Q: The target is a CENP-V/GFA domain-containing protein from an unclassified Sphingomonas, possibly just one domain of it: MTSPLSGSCHCGAVRVTIPAAPEYINDCNCSLCMTRGAIWGYFPPAAVTVAGETRNYVRADLPDPSLATHWCAVCGTTTHWLALDPGYDRMGGNMRLFDPADYAAVEIRPVDGRSWEG

The starting binder is a nanobody, numbered sequentially rather than by an antibody scheme: QVQLVESGGGLVQAGGSLRLSCAASGFTDDGRITYWYRQAPGKEREWVAAISGYTGTTRYADSVKGRFTISRDNAKNTVYLQMNSLKPEDTAVYYCNVIDPIIILFGGGYWGQGTQVTVSA

Predicted structure:
Amino acid sequence: MTSPLSGSCHCGAVRVTIPAAPEYINDCNCSLCMTRGAIWGYFPPAAVTVAGETRNYVRADLPDPSLATHWCAVCGTTTHWLALDPGYDRMGGNMRLFDPADYAAVEIRPVDGRSWEG
Amino acid sequence: QVQLVESGGGLVQAGGSLRLSCAASGFTDDGRITYWYRQAPGKEREWVAAISGYTGTTRYADSVKGRFTISRDNAKNTVYLQMNSLKPEDTAVYYCNVIDPIIILFGGGYWGQGTQVTVSA
């Protein structure tokens, strides 16, 4: 039985609770992920609690956007992403919200998201 | 490289059955969700069914509930759509669409080229 992990934004107003360390972390080099400073672990949305107020961004430059990225309404720290389709049973948590010790054994995969940008 | 190939379409009489396949290659593992969509001539594309590659949870549009079954064979990396009690209004090109944690950042997902299903009265 594993214990849940808790992470927070810089100011503490948003807290993210995940059921365990993720199976892997994607470190994407696309402009959105790089400028947000986010690395992503993936979880079922029903297993993650996000407490506190966030704002979100849906990529207006895409003809068919699939997710919204979220950040703390107070300090701007990127917290998570949610799929726009409620039937998609994965979400992304920004692992930088957590103590590095919580994911020290987790594989970090570089993702060449820049090659997807037009 | 990611590829999706639909197969199993064809001509069938009303009341008949067909099984569509969506064979996938080049994906990393879990977090993927597979959708079936269909598009009849002159109509907008409509969602039909979905299956999670992570949980196995399935969802169906009301118009096909009880008649269609979506399933997944992980060993073959293939998603199926079993279509029973077919009606002329099921006539369409059927597409599979896959979204994974990488592509979701860029929208749209991966699409197959489609397979034609024609149901004669």

Where does it sit?

A: Its CDR3 lies across a largely nonpolar patch that includes the target's Leu67, Trp81, Tyr88 and Trp116. CDR1 and CDR2 meet the target loop carrying Asp85, Asp89 and Arg90. All structures and outcomes here are model predictions, so experiments could show something different.

Q: Determine whether binding rises after S52G/F106K.

A: No, it is predicted to fall. In the starting binder, Ser52 of CDR2 hydrogen-bonds to the target's Asp89, and Phe106 of CDR3 rests against the target's Cys30, Gly113 and Trp116. The mutant has no reliable placement, so its contacts are unknown. Removing a hydroxyl or putting a charge on a nonpolar surface could each be responsible.

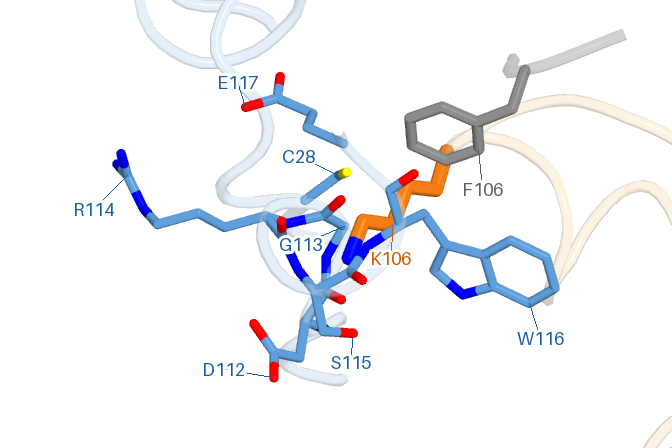
F106K overlaid on the earlier design's pose, with the old side chain gray, the new one orange, and target residues including Cys28, Gly113 and Trp116 blue. Each close-up shows one of several predicted models, with close polar atoms joined by dashes; the text counts only contacts that most of the models share.

Q: Could I33Q weaken the interaction with the target?

A: Unlikely; the model expects it to strengthen it. Ile33, in CDR1, only leans on the target's Tyr88. Glutamine keeps that contact and adds hydrogen bonds to the target's Asp85 and the backbone of Gly87 and Asp89. An amide seems to suit this polar loop. This becomes the working design.

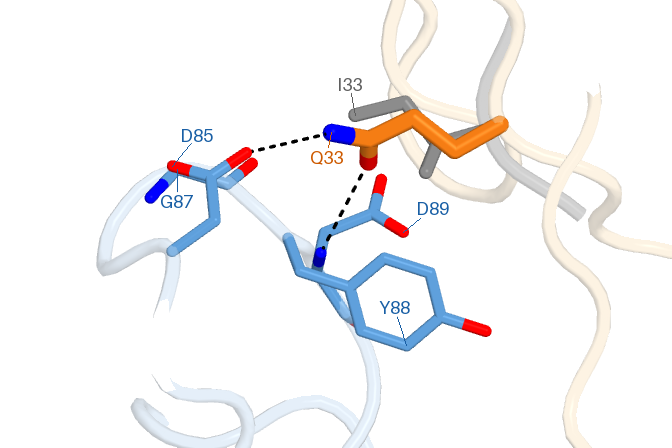
I33Q beside the target's Asp85, Gly87, Tyr88 and Asp89.

Q: Assess whether I102F/I104L damages binding.

A: It does; predicted binding suffers badly. In CDR3, Phe102 meets the target's Val111 just as isoleucine does. Leu104 keeps the target's Leu67, Trp81 and Tyr88 but loses Ser66 and Ala83. That pocket may favor isoleucine's shape, though the bulkier Phe102 could also be to blame.

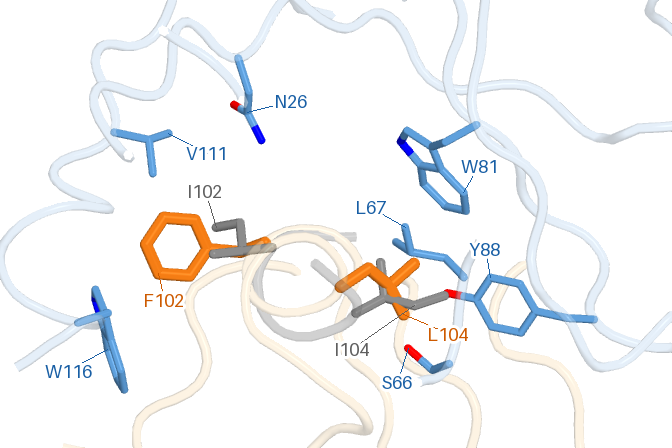
I102F and I104L with the target's Leu67, Trp81, Tyr88 and Val111.

Q: Thinking about P101D for the binder. Worth it?

A: Probably, yes. A gain in binding is predicted. Pro101, in CDR3, lies against the target's Tyr42. Aspartate holds that contact, hydrogen-bonds to the target's Tyr24 and forms a salt bridge with its Arg90. Those partners lose their contacts with the binder's Asp29 and Tyr54, but the trade appears favorable. The working design now carries I33Q/P101D.

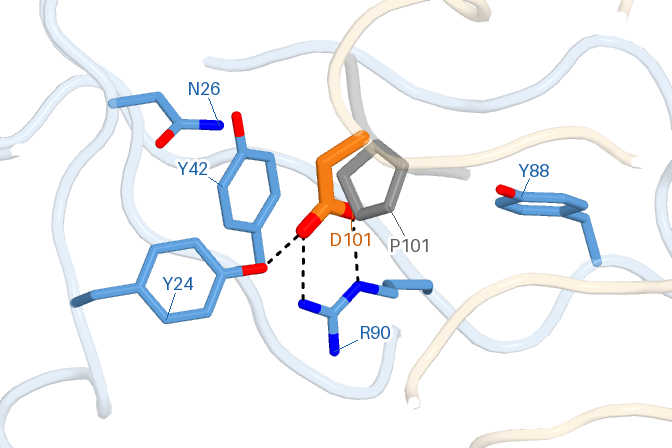
P101D among the target's Tyr24, Tyr42 and Arg90.

Q: Determine whether binding rises after I99P/I103G.

A: No, the prediction is a drop. In CDR3, Pro99 still touches the target's Tyr88, but Gly103 gives up isoleucine's hold on the target's Trp116 and only grazes Cys28 and Val111. The binder shifts, and its Asp101 loses the bond to the target's Tyr24. Lost packing or an altered loop backbone could explain it.

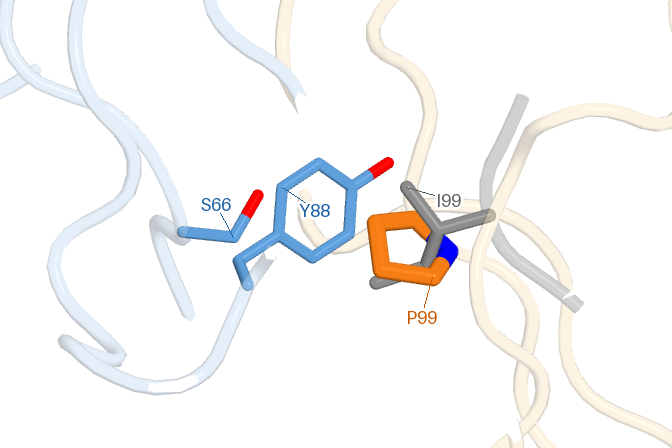
I99P near the target's Ser66 and Tyr88.

Q: Could I103D/F106H weaken the interaction?

A: Yes, it is expected to weaken it greatly. Unlike isoleucine, Asp103 hardly reaches the target's Trp116. His106 keeps the target's Cys30 and Trp116 but loses Gly113. Both swaps bring polarity to a nonpolar surface, a plausible cost that can't be assigned to either alone.

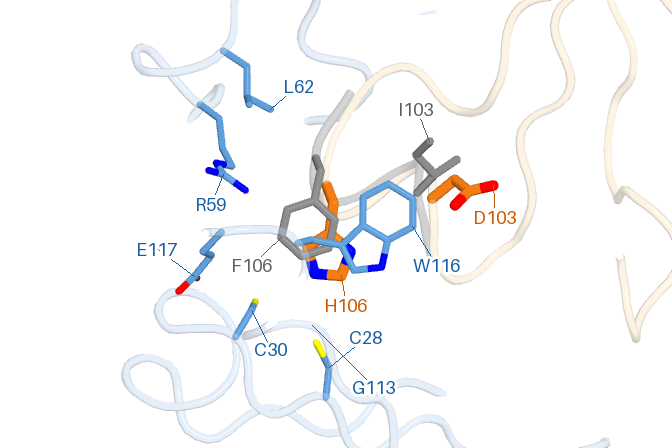
I103D and F106H around the target's Cys30, Gly113 and Trp116.

Q: Assess whether D101S damages binding.

A: It does; modelled binding suffers. Serine still touches the target's Tyr42, but loses the bond to Tyr24 and trades the Arg90 salt bridge for a hydrogen bond. The binder's Asp29 picks up both partners, apparently without making up the difference.

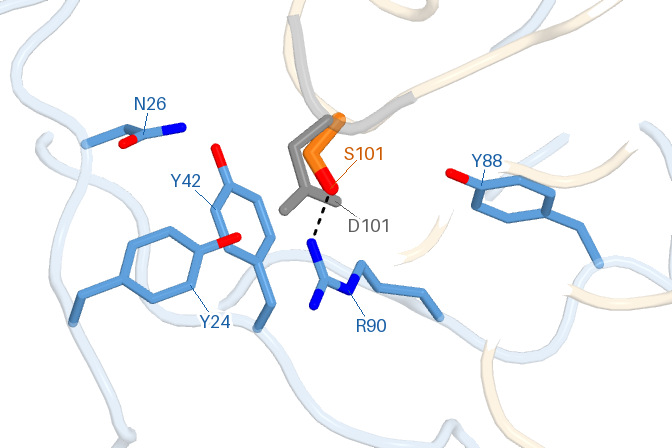
D101S with the target's Tyr24, Tyr42 and Arg90.

Q: Thinking about R59N in the binder. Worth it?

A: Probably not; binding is predicted to fall. The binder's Arg59, in CDR2, forms a salt bridge with the target's Asp85 and lies against Gly87. Asparagine, shorter and neutral, loses the bridge and only brushes Gly87. The binder's Gln33 and Ser52 also lose their bonds to the target's Asp89, so arginine may steady this whole edge.

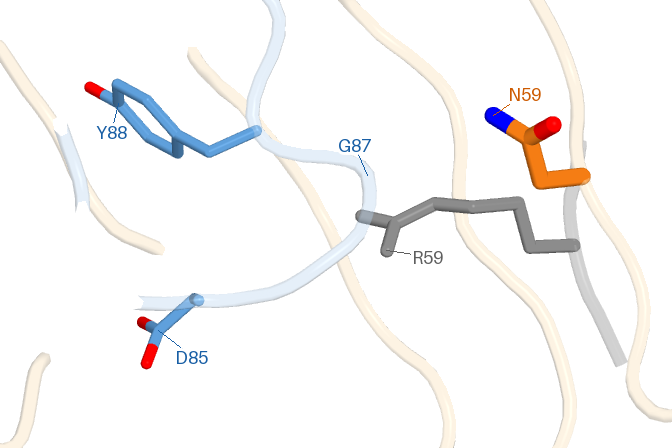
R59N beside the target's Asp85, Gly87 and Tyr88.

Q: Determine whether binding rises after R59W/G107P.

A: No, it falls sharply in the prediction. The mutant finds no dependable pose. Tryptophan cannot replace the salt bridge to the target's Asp85. Gly107, in CDR3, only skims the target's loop from Leu62 to Ser66, but proline there could restrict the binder's backbone. Either swap may matter.

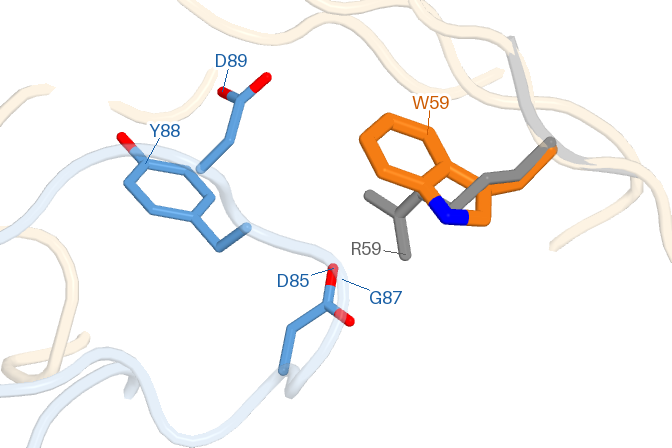
R59W overlaid on the earlier design's pose, near the target's Asp85, Gly87 and Asp89.

Q: Could Y35H/Y54R weaken the interaction?

A: Yes, the model points to a large loss. In CDR1, His35 touches the target's Gly87 but lacks tyrosine's hydrogen bond to Asp85. In CDR2, Tyr54 rests on the target's Pro44 and Asp89, whereas arginine pairs with Glu23 and comes close to the positive Arg90. The binder's Ser52 and Thr55 both let go of the target's Asp89. The new salt bridge seemingly cannot offset the repulsion and lost bonds.

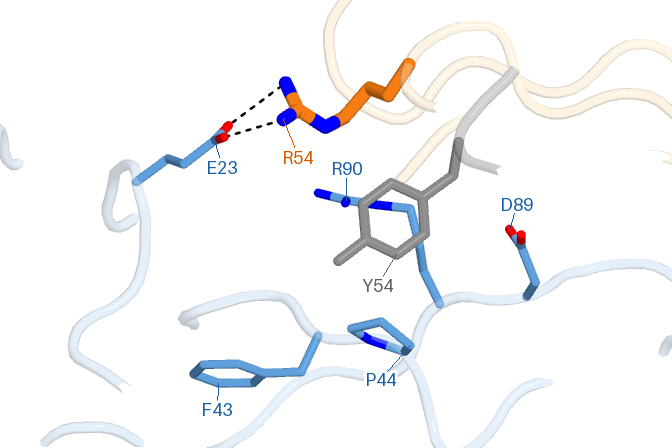
Y54R near the target's Glu23, Pro44, Asp89 and Arg90.

Q: Assess whether D101L damages binding.

A: It doesn't; predicted binding is about the same. Leucine gives up aspartate's hydrogen bond and salt bridge but nestles among the target's Tyr42, Trp81, Tyr88 and Arg90. This spot seems to accept either charge pairing or broad nonpolar contact, and serine offers neither. The working design keeps Asp101.

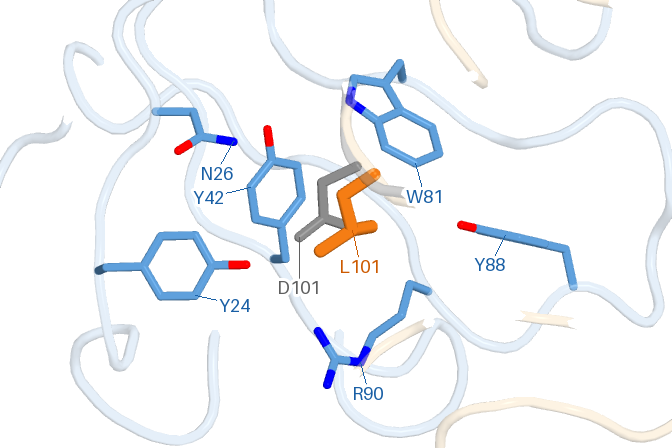
D101L among the target's Tyr42, Trp81, Tyr88 and Arg90.

Q: Thinking about D101R/I104N. Worth it?

A: Probably not; a steep fall in binding is predicted. The mutant's placement is too uncertain to read contacts from. Arg101 would put a positive charge where aspartate pairs with the target's Arg90, and Asn104 would put an amide where isoleucine meets the target's Leu67, Trp81 and Tyr88. Both are plausible causes.

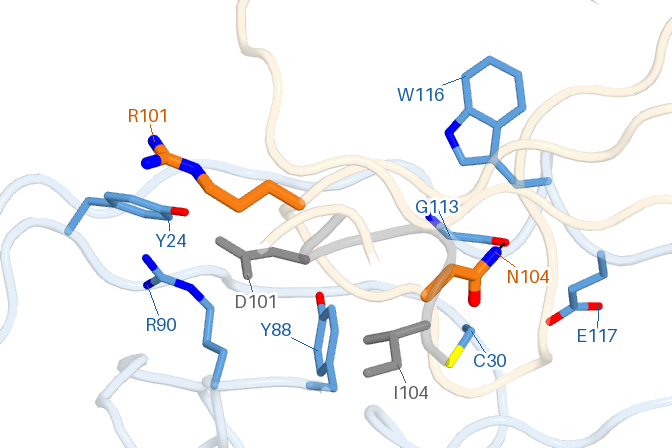
D101R and I104N, with target residues including Tyr24, Tyr88, Arg90 and Trp116.

Q: Determine whether binding rises after Y54W/G108D.

A: Yes, it is predicted to rise. Trp54 trades tyrosine's contacts with the target's Pro44 and Asp89 for Tyr88 and Arg90, surfaces that suit a broad ring. In CDR3, Asp108 keeps glycine's backbone hydrogen bond to the target's Asp64 and adds contact there, despite their like charges. The binder's Leu105 also gains a backbone bond to the target's Arg59. The credit can't be divided, and both swaps join the working design.

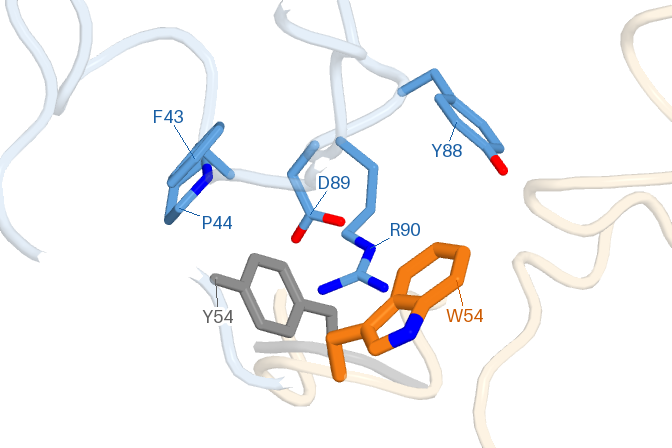
Y54W beside the target's Pro44, Tyr88, Asp89 and Arg90.

Q: Could S52R weaken the interaction?

A: Yes, severely, according to the model. Serine hydrogen-bonds to the target's Asp89. Arginine bonds to that residue's backbone instead and presses against the like-charged Arg90. The binder's Tyr35 and Thr55 lose their hydrogen bonds, and its Trp54 leaves the target's Tyr88. Crowding and repulsion probably unsettle the neighborhood.

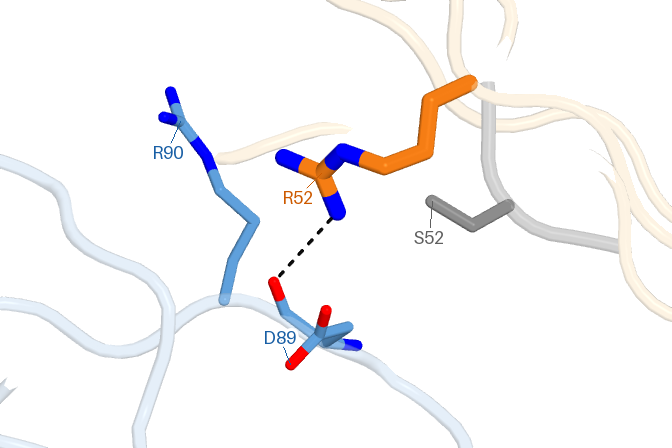
S52R next to the target's Asp89 and Arg90.

Q: Assess whether D100L/I104A damages binding.

A: It does; computed binding suffers heavily. In CDR3, Asp100 makes a backbone hydrogen bond to the target's Tyr88, while Leu100 has no lasting contact. Ala104 scarcely reaches the target's Ser66, Leu67 and Trp81, and loses Ala83 and Tyr88. An underfilled pocket is a likely cause, though the swap at 100 may contribute.

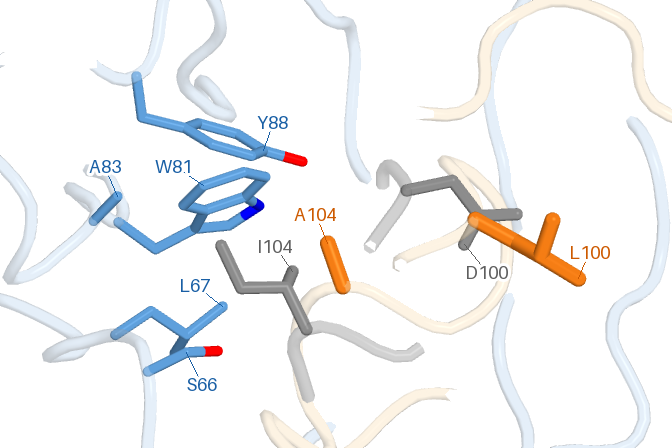
D100L and I104A with the target's Ser66, Leu67, Trp81 and Tyr88.

Q: Thinking about L105F. Worth it?

A: Not for binding; little change is expected. Leu105, in CDR3, touches the target's Cys33 and Leu67, and its backbone bonds to the target's Arg59. Phenylalanine keeps all this and also reaches the target's Leu32, Trp40 and Trp81. The contacts don't explain why that brings no gain. Leucine stays.

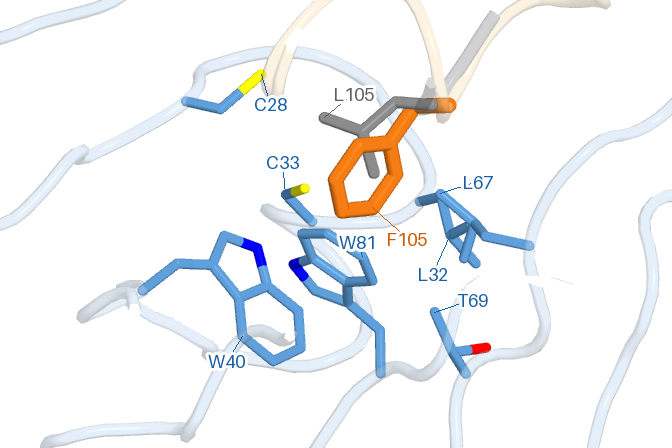
L105F among the target's Leu32, Cys33, Trp40, Leu67 and Trp81.

Q: Determine whether binding rises after W54E/F106V.

A: No, the model has it falling. Glu54 forms a salt bridge with the target's Arg90 but loses tryptophan's contact with Tyr88, and the binder's Thr55 loses its bond to the target's Asp89. Val106 keeps phenylalanine's partners and adds a backbone bond to the target's Arg59. Giving up aromatic surface, at either position, may outweigh the new bonds.

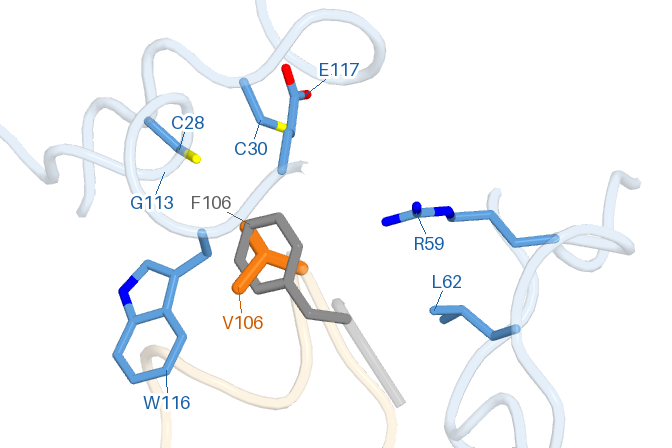
F106V near the target's Cys30, Arg59, Gly113 and Trp116.

Q: Could I104N alone weaken the interaction?

A: Yes, a large loss is predicted. Isoleucine fills the pocket formed by the target's Ser66, Leu67, Trp81, Ala83 and Tyr88, while asparagine makes no stable contact. The binder's Phe106 also loses the target's Cys30, and its Asp108 loses the backbone bond to the target's Asp64. This single swap suggests that Ile104 anchors CDR3.

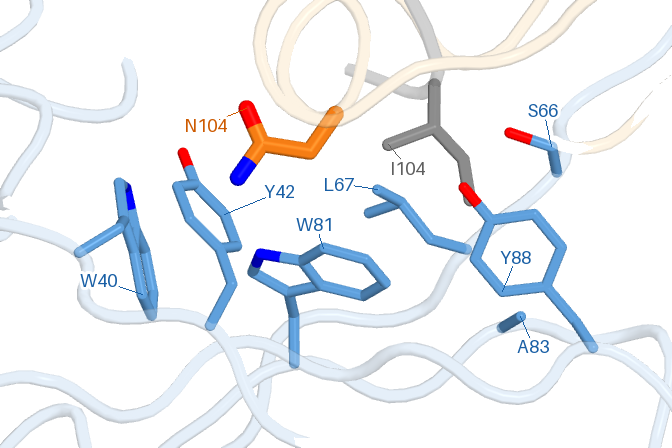
I104N with the target's Ser66, Leu67, Trp81, Ala83 and Tyr88.

Q: Assess whether I99L/I103V damages binding.

A: It doesn't; predicted binding improves. Leu99 keeps isoleucine's contact with the target's Tyr88 and also reaches Ser66. Val103, though smaller, still rests on the target's Trp116, while the binder's Ile104 loses the target's Ala83. A better nonpolar fit is plausible, but these small changes explain the gain only partly and single out neither swap. Both enter the working design.

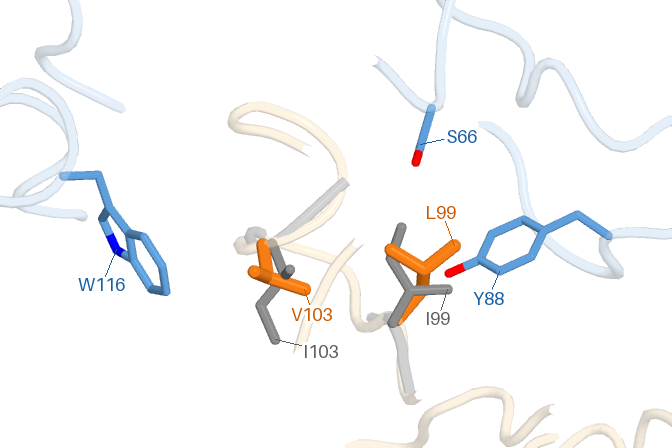
I99L and I103V beside the target's Ser66, Tyr88 and Trp116.

Q: Which design is best overall?

A: The one carrying I33Q/Y54W/I99L/P101D/I103V/G108D. It is predicted to bind far better than the start, with a confidently modelled interface: QVQLVESGGGLVQAGGSLRLSCAASGFTDDGRQTYWYRQAPGKEREWVAAISGWTGTTRYADSVKGRFTISRDNAKNTVYLQMNSLKPEDTAVYYCNVLDDIVILFGDGYWGQGTQVTVSA

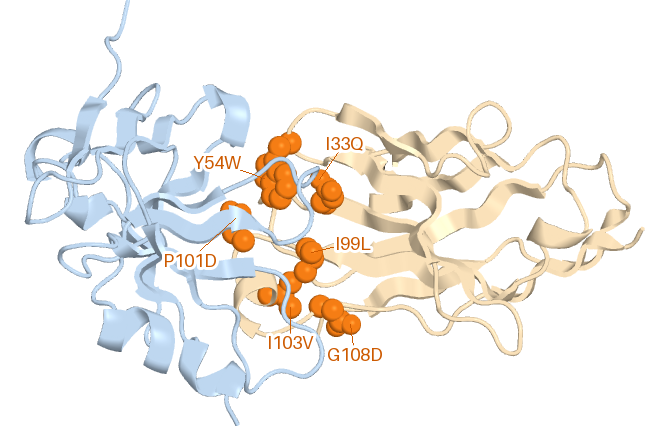
The whole final complex, with the target pale blue, the binder pale orange and the side chains that differ from the start as orange spheres.

Q: What does this target want from a binder?

A: The predictions favor a nonpolar CDR3 core, above all Ile104 against the target's Leu67, Trp81 and Tyr88. Around it, they favor aliphatic side chains at binder positions 99, 102 and 103, leucine or phenylalanine at 105, and Phe106 against the target's Trp116. Position 101 takes aspartate, to pair with the target's Arg90, or about equally well a space-filling leucine.

Along the target's polar loop, they favor the binder's Arg59 and Tyr35 facing Asp85, and its small hydroxyl-bearing Ser52 and Thr55 near Asp89. Gln33 helps, although its hydrogen bonds do not persist in the final model. Trp54 and Asp108 are supported only as a pair, as are Leu99 and Val103.

The clearest things to avoid are asparagine at binder position 104 or 59, serine at 101 and arginine at 52. Paired swaps also warn, less firmly, against polar or tiny side chains in the CDR3 core, proline at 99 or 107, and further positive charges near the target's Arg90.